# Side-chain edits to a minibinder against inositol-phosphate phosphatase

This site on inositol-phosphate phosphatase poses a mixed chemical problem. An exposed strand edge offers backbone hydrogen bonds, while the helices beside it present nonpolar side chains bordered by charged ones. A binder has to pair with the strand and fit the neighboring surface at the same time. All structures and binding effects described here come from computation rather than experiment.

Target sequence: MASASAGLRGPRFDPPEAAAVYGIGAWRNGRRIKCSRTQTIEDSVLATGFPFRDFSFAGQYMPMLDDGIKRARGVRRMGAAALDLSWTACGRYDGYWEMGLAPWDVAAGTLILREAGGTCTDMHKLDPWPIGGRVVAGNHAIERALHDMIAPHLAKPG

Starting binder, 63 residues: MKITVTYDKKTKTLTVSIDGEEVISASASDKGVRSEIVKVGDDVYLVQAVSDDDDVLASVTKV

Predicted starting complex, target first:
């Protein structure tokens, strides 16, 4: 398939859709995105997921979920962590927390969220990158509020 | 450095180009995560795309 016909014919292969030139950042379907401006958990739609890969987290996680369900405007359980972080980056969710993730589950979504003006951090605040798979994410206000909500239920790091 | 992000609504395909060179192209129908590392002069950038059923999200980050 030396399909040189398209590549050889025209020096002009501009797409019919207008191209946009951007600085670094995050995009959804070609449009620049920013995370939400929601300020409190009570106004928030949150995403989370049960850490079924490692039940040792269940004692910590279940009280966090109870608090989230009672406080937030809504709590959603969606598919992969990358999608939940990406939806937080575009403001469909205001925040996200989950435990027991592998680093590859979170890497792409974390970068998208940070480029959208949000933050994604370790639950124990030991590392600015959540490489240990215990993730708190959102706009800066909601990320702080989630840390405060979950802190009473965390086991000591170690 | 010039970043161009285009989106074809018919194919739901997002393309990121840097300095006129395509770096990544991702369709919403191909659910998943794609990443590329690009060197521009002395700087290194990570380009990522996340596809779900209806959306493609992307970021460009200086490493």

Each variant is compared with the baseline, the best design up to that point. Edited residues belong to the binder, and the partners they contact belong to the target.

## 1. Ile3Val

Ile3, in the binder's first strand, forms a backbone hydrogen bond with target Tyr22 and rests against Gly23 and Ile24. Predicted affinity is essentially unchanged, and the baseline stays. Valine touches Gly23 and Trp27 but loses the Tyr22 bond and the Ile24 contact, suggesting some latitude in how this position packs.

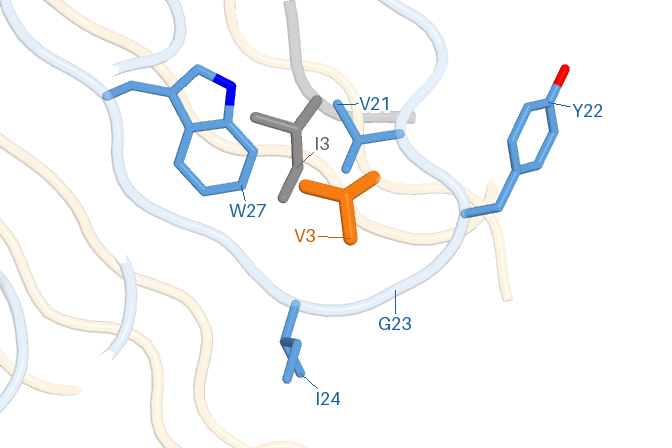
Ile3Val near target Tyr22, Gly23, Ile24 and Trp27, with the old side chain gray, the new one orange and target residues blue. Only one of the repeated predictions is pictured each time, with dashes for its possible hydrogen bonds; the description keeps to bonds found in a majority of the models.

## 2. Thr4Ile + Tyr7Ser

In the same strand, Thr4 lies against target Ala19 and Tyr7 against Asn29. The pair is predicted to impair binding and is discarded. Ile4 only grazes Ala19 and Ala20, while Ser7 contacts Phe13 instead of Asn29. Losing the aromatic ring may matter, but the two effects cannot be separated.

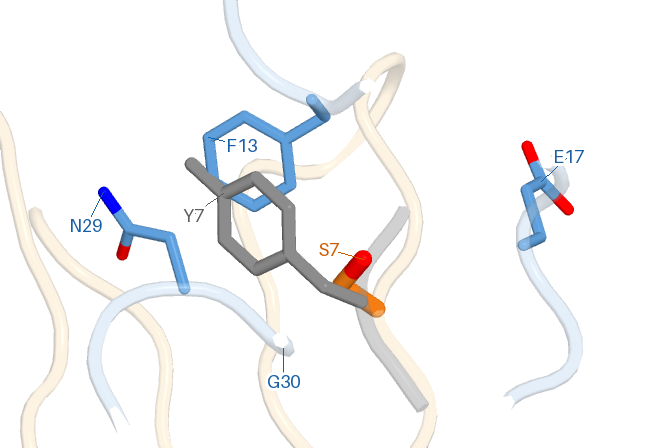
Tyr7Ser with target Phe13, Glu17, Asn29 and Gly30.

## 3. Gln48Val + Val56Thr

Gln48, in the fifth strand, touches the target's helical Ala108, and Val56, in the sixth, hydrogen-bonds to Asn29 through its backbone. Predicted affinity increases, and this variant becomes the baseline.

Val48 meets Leu111, placing a nonpolar side chain that favors strands against a nonpolar helix face. Thr56 keeps the backbone bonds and adds a side-chain hydrogen bond to Asn29, while binder Asp55 gains one to target Trp87. Either edit could account for the gain.

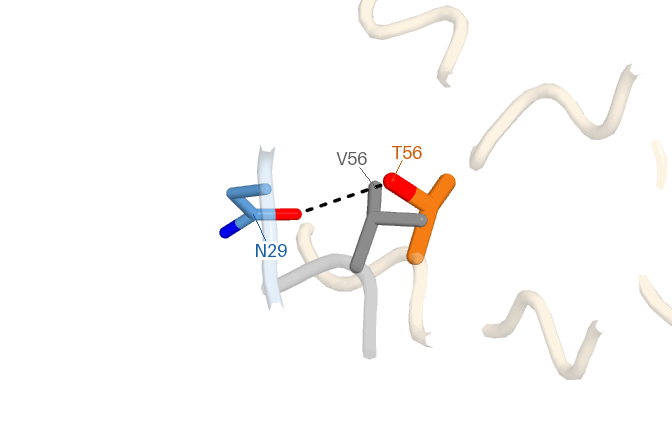
Val56Thr beside target Asn29.

## 4. Leu14Asn

Leu14 reaches from the second strand to target Asn29. The edit makes little difference to predicted binding and is not kept. Asparagine preserves that contact and hydrogen-bonds to the backbone of Gly30. The new bond may only repay the cost of removing water from the amide.

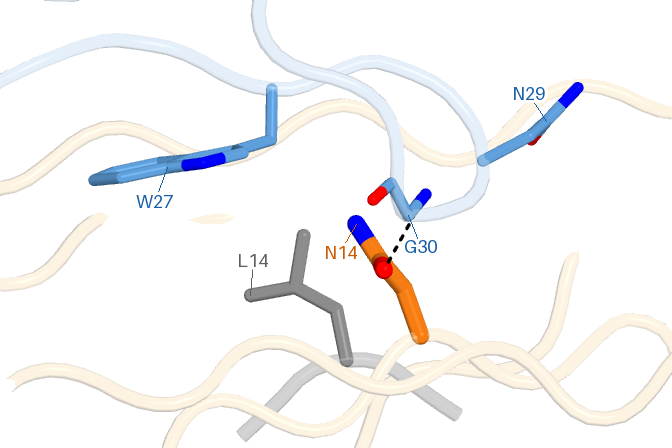
Leu14Asn with target Trp27, Asn29 and Gly30.

## 5. Val48Met + Leu57Met

Val48 contacts target Leu111, and Leu57, in the sixth strand, sits among Arg28, Ser86 and Ile112. The variant is predicted to bind more weakly, so neither edit is retained. Met48 adds Ala108 and Met57 keeps the same partners, but binder Val50 loses target Ala82 and binder Asp55 loses its hydrogen bond to Asn29. Flexible methionines may pay more to become ordered without filling the space any better.

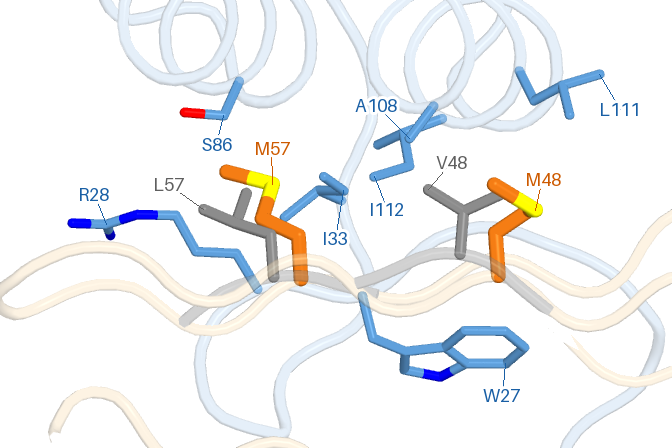
Leu57Met + Val48Met with target Arg28, Ser86, Ala108, Leu111 and Ile112.

## 6. Val5Phe + Ala58Pro

Val5, in the first strand, lies against target Tyr22 and Trp27, and Ala58, in the sixth, pairs with the Trp27 backbone. The combination is computed to be strongly unfavorable and is dropped. No reliable bound arrangement emerges. Proline lacks an amide hydrogen and probably disrupts the strand pairing, although phenylalanine could also crowd the target's aromatic rings.

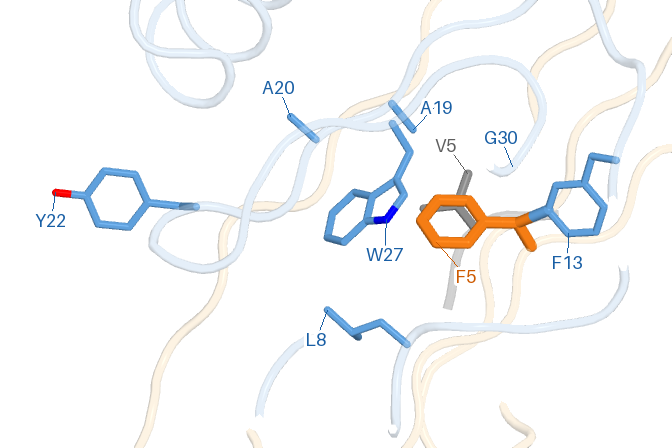
Val5Phe with target Ala20, Tyr22 and Trp27.

## 7. Ser59Ile

Ser59, in the sixth strand, is enclosed by target Ala26, Ile112 and Glu115. Predicted affinity decreases sharply, and serine stays. The complex cannot be modelled with confidence. A likely explanation is that branched isoleucine is too large for the gap between the target's strand and helix.

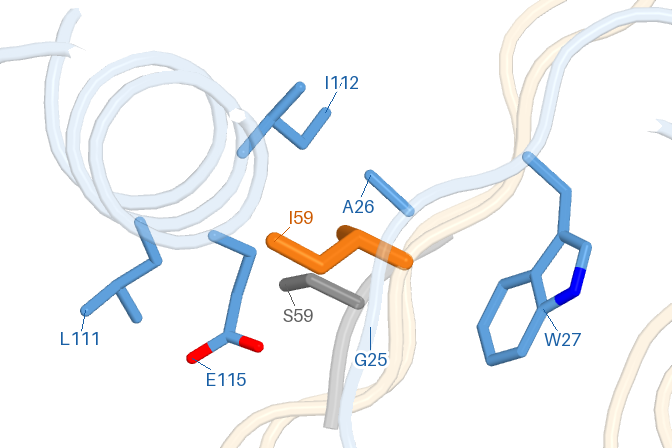
Ser59Ile with target Ala26, Ile112 and Glu115.

## 8. Lys2His + Val33Pro

Lys2, near the binder's N-terminus, touches target Val21, and Val33, in the fourth strand, touches Ala108. This variant is inferior by the score and is set aside. His2 makes only marginal contact with Val21. Pro33 still meets Ala108, but binder Leu46 loses target Leu111 and binder Asp55 loses its salt bridge to Arg92. Proline may distort the sheet, though it is not tested alone.

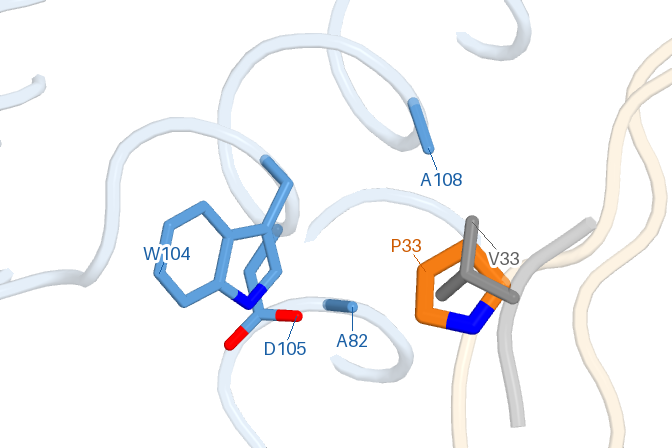
Val33Pro with target Ala82, Trp104, Asp105 and Ala108.

## 9. Thr6Trp + Val60Tyr

Thr6, in the first strand, contacts target Ala19. Val60, in the sixth, pairs with the Gly25 backbone and leans on Trp27. The edits are predicted to impair binding severely and are not carried forward. With no dependable model of the complex, the cause is uncertain, but either large ring could keep the paired backbones apart.

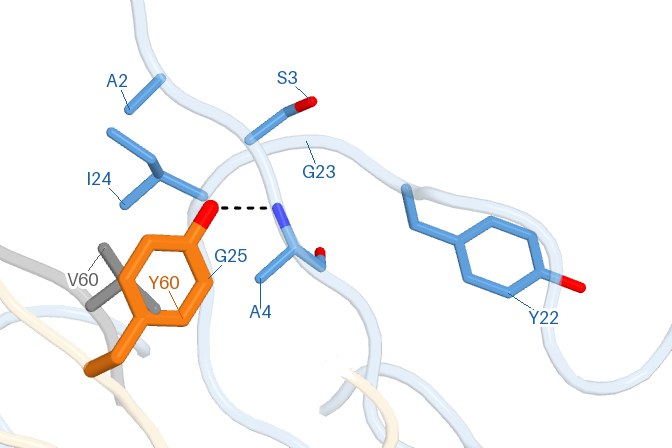
Val60Tyr with target Tyr22, Gly23, Ile24 and Gly25.

## 10. Val50Trp + Thr61Arg

Val50, in the fifth strand, contacts target Ala82 and Ile112, while Thr61, in the sixth, hydrogen-bonds to Glu115. Predicted affinity decreases, leaving the baseline in place.

Trp50 additionally reaches Leu85, Ala108 and Gly109, and Arg61 forms a salt bridge with Glu115. However, binder Asp52 leaves target Leu83 and approaches the like-charged Asp105, and binder Asp55 loses its bonds to Trp87 and Arg92. These disturbances may outweigh the added contacts.

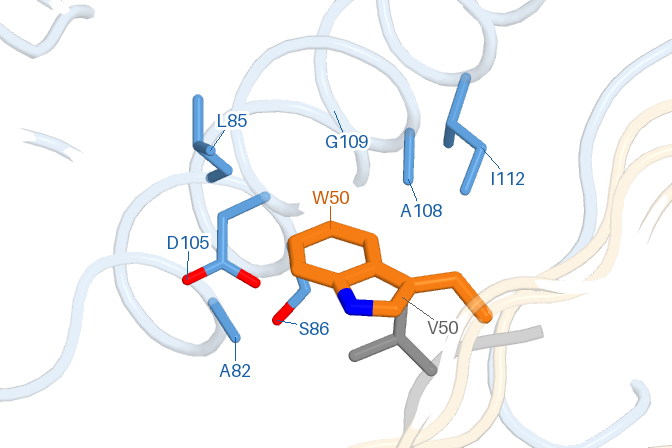
Val50Trp with target Ala82, Leu85, Ala108, Gly109 and Ile112.

## 11. Thr6Val

Thr6 rests on target Ala19, and valine replaces its hydroxyl with a methyl group. The variant is predicted to bind about as well as the baseline, which is retained. Val6 merely brushes Glu17 and Ala18, and binder Asp55 loses its salt bridge to target Arg92. Neither the hydroxyl nor that bridge appears essential.

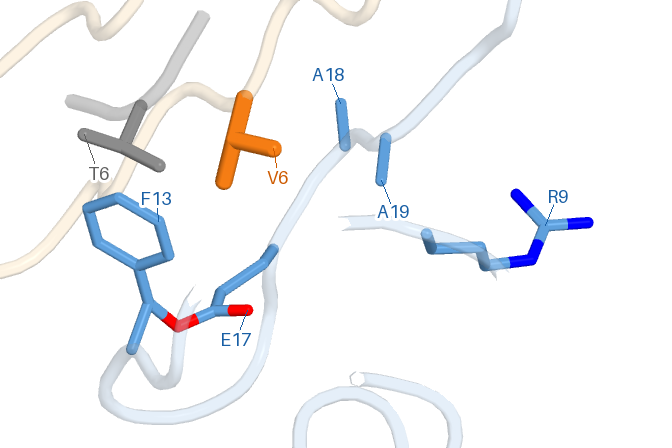
Thr6Val with target Glu17, Ala18 and Ala19.

## 12. Ile3Gln + Asp55His

Ile3 pairs with the target's Tyr22 backbone and contacts Gly23, Ile24 and Trp27. Asp55, in the sixth strand, forms salt bridges with Arg28 and Arg92 and hydrogen bonds with Asn29 and Trp87. The pair is computed to be highly unfavorable and is rejected. The binder's placement becomes uncertain. Histidine removes the charge that complements the arginines, and glutamine puts an amide on a nonpolar patch, so either could be responsible.

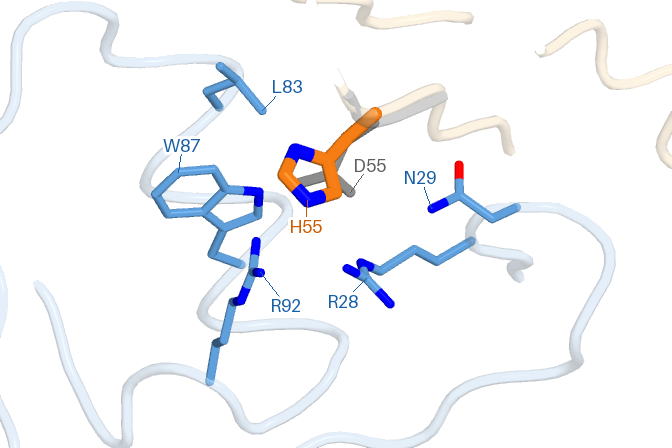
Asp55His with target Arg28, Asn29, Trp87 and Arg92, the variant laid onto the earlier design's pose.

## 13. Thr56Val + Ser59Ala

Thr56 bonds to target Asn29 through both backbone and side chain, and Ser59 sits among Ala26, Ile112 and Glu115. The variant is predicted to bind more tightly and becomes the baseline.

Restoring Val56 gives up the side-chain bond, which thus seems dispensable, but keeps the backbone bonds. Ala59 retains serine's partners, and binder Asp53 gains contact with target Trp87. Alanine plausibly suits this gap by staying small without burying a hydroxyl, consistent with the isoleucine result, but its contribution is not isolated.

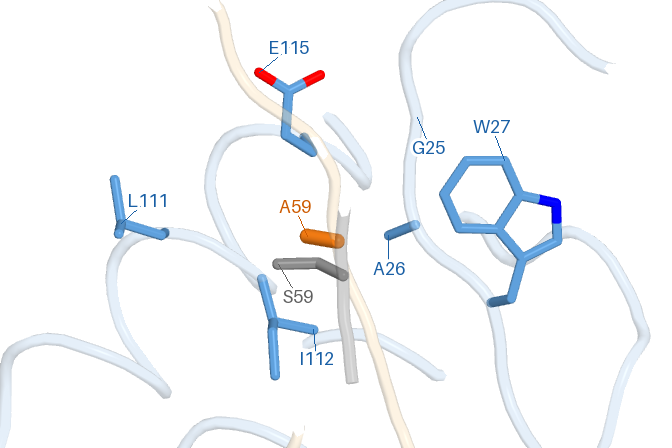
Ser59Ala with target Ala26, Ile112 and Glu115.

## 14. Asp53Gly

Asp53 lies in the loop between the fifth and sixth strands, against target Trp87. The edit is computed to be unfavorable, and aspartate stays. Glycine makes no consistent contact with the target, binder Asp55 loses its hydrogen bond to Trp87, and binder Val50 loses Ala82. A more flexible loop may hold these neighbors less securely.

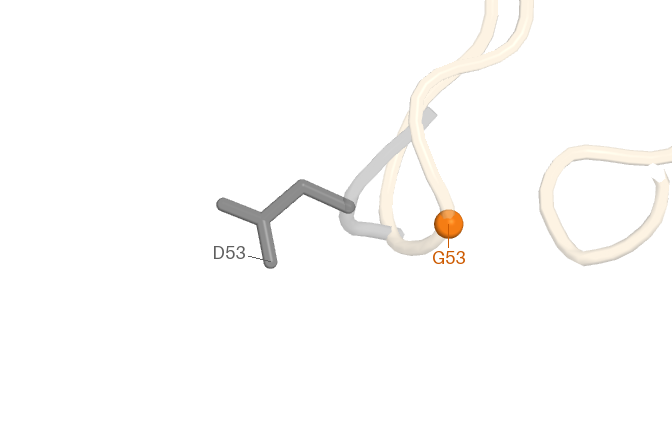
Asp53Gly, the old binder laid onto the new pose, with no target residue close enough to be drawn.

## 15. Val50Ile + Val56Ala

Val50 contacts target Ala82 and Ile112, and the backbone of Val56 bonds to Asn29. Predicted affinity decreases greatly, and both valines remain.

Ile50 adds Ala108 and Ala56 keeps the backbone bonds, but the binder shifts position. Its Ile3 loses the backbone bond to target Tyr22, and its Asp53 loses Trp87. Extra bulk at position 50 may displace the sheet, or alanine's lower strand propensity may loosen it.

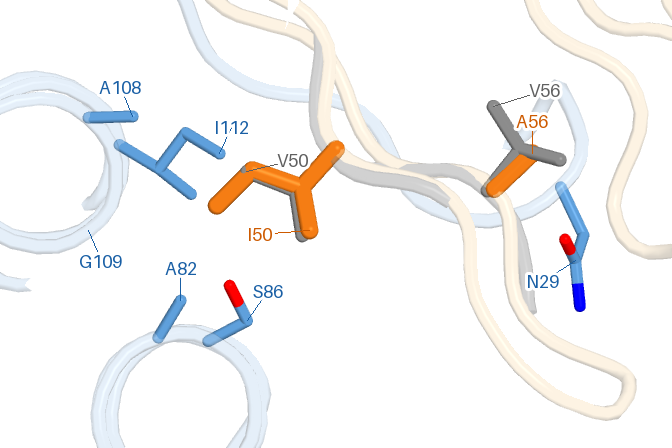
Val50Ile + Val56Ala with target Asn29, Ala82, Ala108 and Ile112, the old binder laid onto the new pose.

## 16. Leu57Phe

Leu57 occupies a pocket lined by target Arg28, Ser86, Cys90 and Ile112. This edit is predicted to improve binding and joins the baseline. Phenylalanine keeps those partners and extends to Ile33 and Trp87. Its rigid ring probably fills nonpolar space that leucine leaves open, whereas methionine reached no new partners.

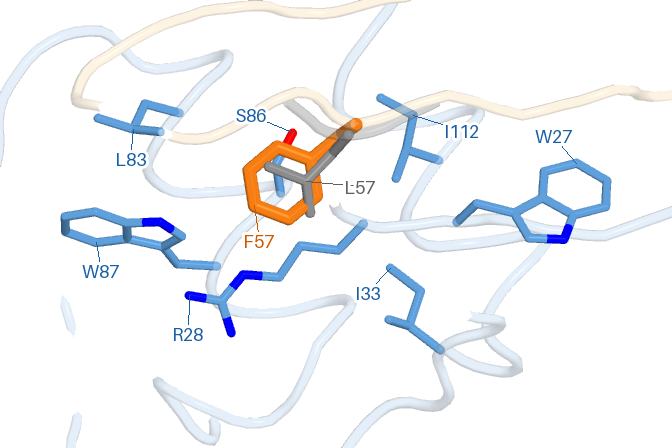
Leu57Phe with target Arg28, Ile33, Ser86, Trp87 and Ile112.

## 17. Tyr7Trp + Leu46Val

Tyr7 lies over target Asn29 and Gly30, and Leu46, in the fifth strand, touches Leu111. The pair is computed to be roughly neutral and is not adopted. Trp7 keeps only Asn29, and Val46 scarcely reaches Leu111. Binder Thr61 gains contact with that leucine, perhaps compensating.

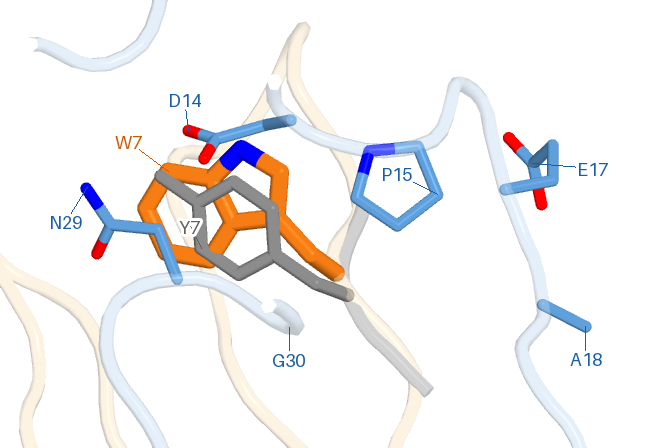
Tyr7Trp with target Glu17, Asn29 and Gly30.

## 18. Tyr7Trp

Here only Tyr7, which covers target Asn29 and Gly30, is replaced. Predicted affinity holds about steady, and tyrosine is kept. Tryptophan again contacts Asn29 alone. Binder Asp8 moves away from the like-charged target Glu17, possibly offsetting the loss of the Asp55 bond to target Trp87 and the Phe57 contact with target Ile33. Comparison with variant 17 suggests that Leu46Val also has little effect.

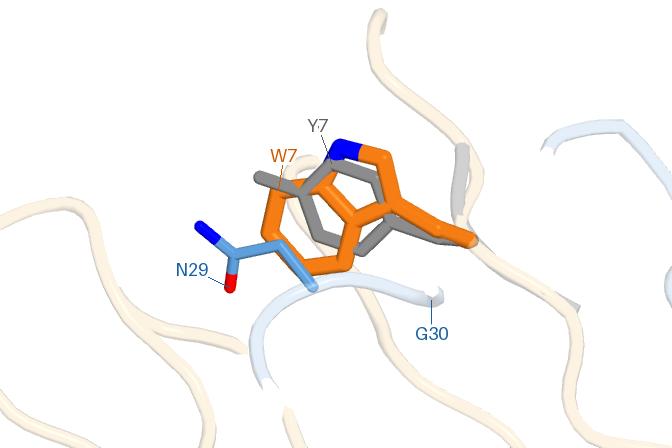
Tyr7Trp with target Asn29 and Gly30, the old binder laid onto the new pose.

## The final design and what the target favors

The best design is variant 16, which differs from the start by Gln48Val + Leu57Phe + Ser59Ala. It is predicted to bind far more tightly than the starting binder, with a confidently modelled interface.

Final sequence: MKITVTYDKKTKTLTVSIDGEEVISASASDKGVRSEIVKVGDDVYLVVAVSDDDDVFAAVTKV

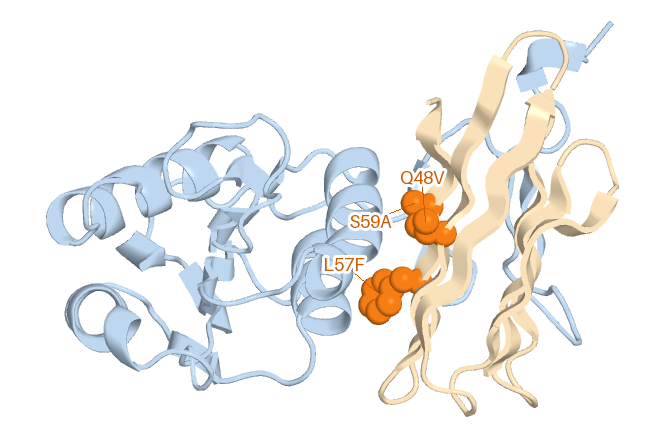
The whole final complex, with the target pale blue, the binder pale orange and side chains that differ from the start as orange spheres.

The predictions favor a binder that preserves backbone pairing: binder positions 56, 58 and 60 with target Asn29, Trp27 and Gly25, and positions 3 and 5 with target Tyr22 and Ala20. Side-chain size then needs matching to each site. Position 57 favors phenylalanine in the pocket by target Trp87 and Ile112, while nearby position 59 needs a small residue such as alanine. Valines at 48 and 50 suit the target's helices, though the evidence comes from paired edits.

At the polar rim, the models support keeping binder Asp53 against target Trp87 and binder Asp55 beside target Arg28. Binder positions 3, 6, 7, 14 and 46 tolerate some substitution without predicted gain. The predictions argue against bulk at 59 and glycine at 53 and, less directly, against proline within strands, larger residues at 50 and big rings along the paired edges. An added hydrogen bond or salt bridge does not by itself ensure higher predicted affinity.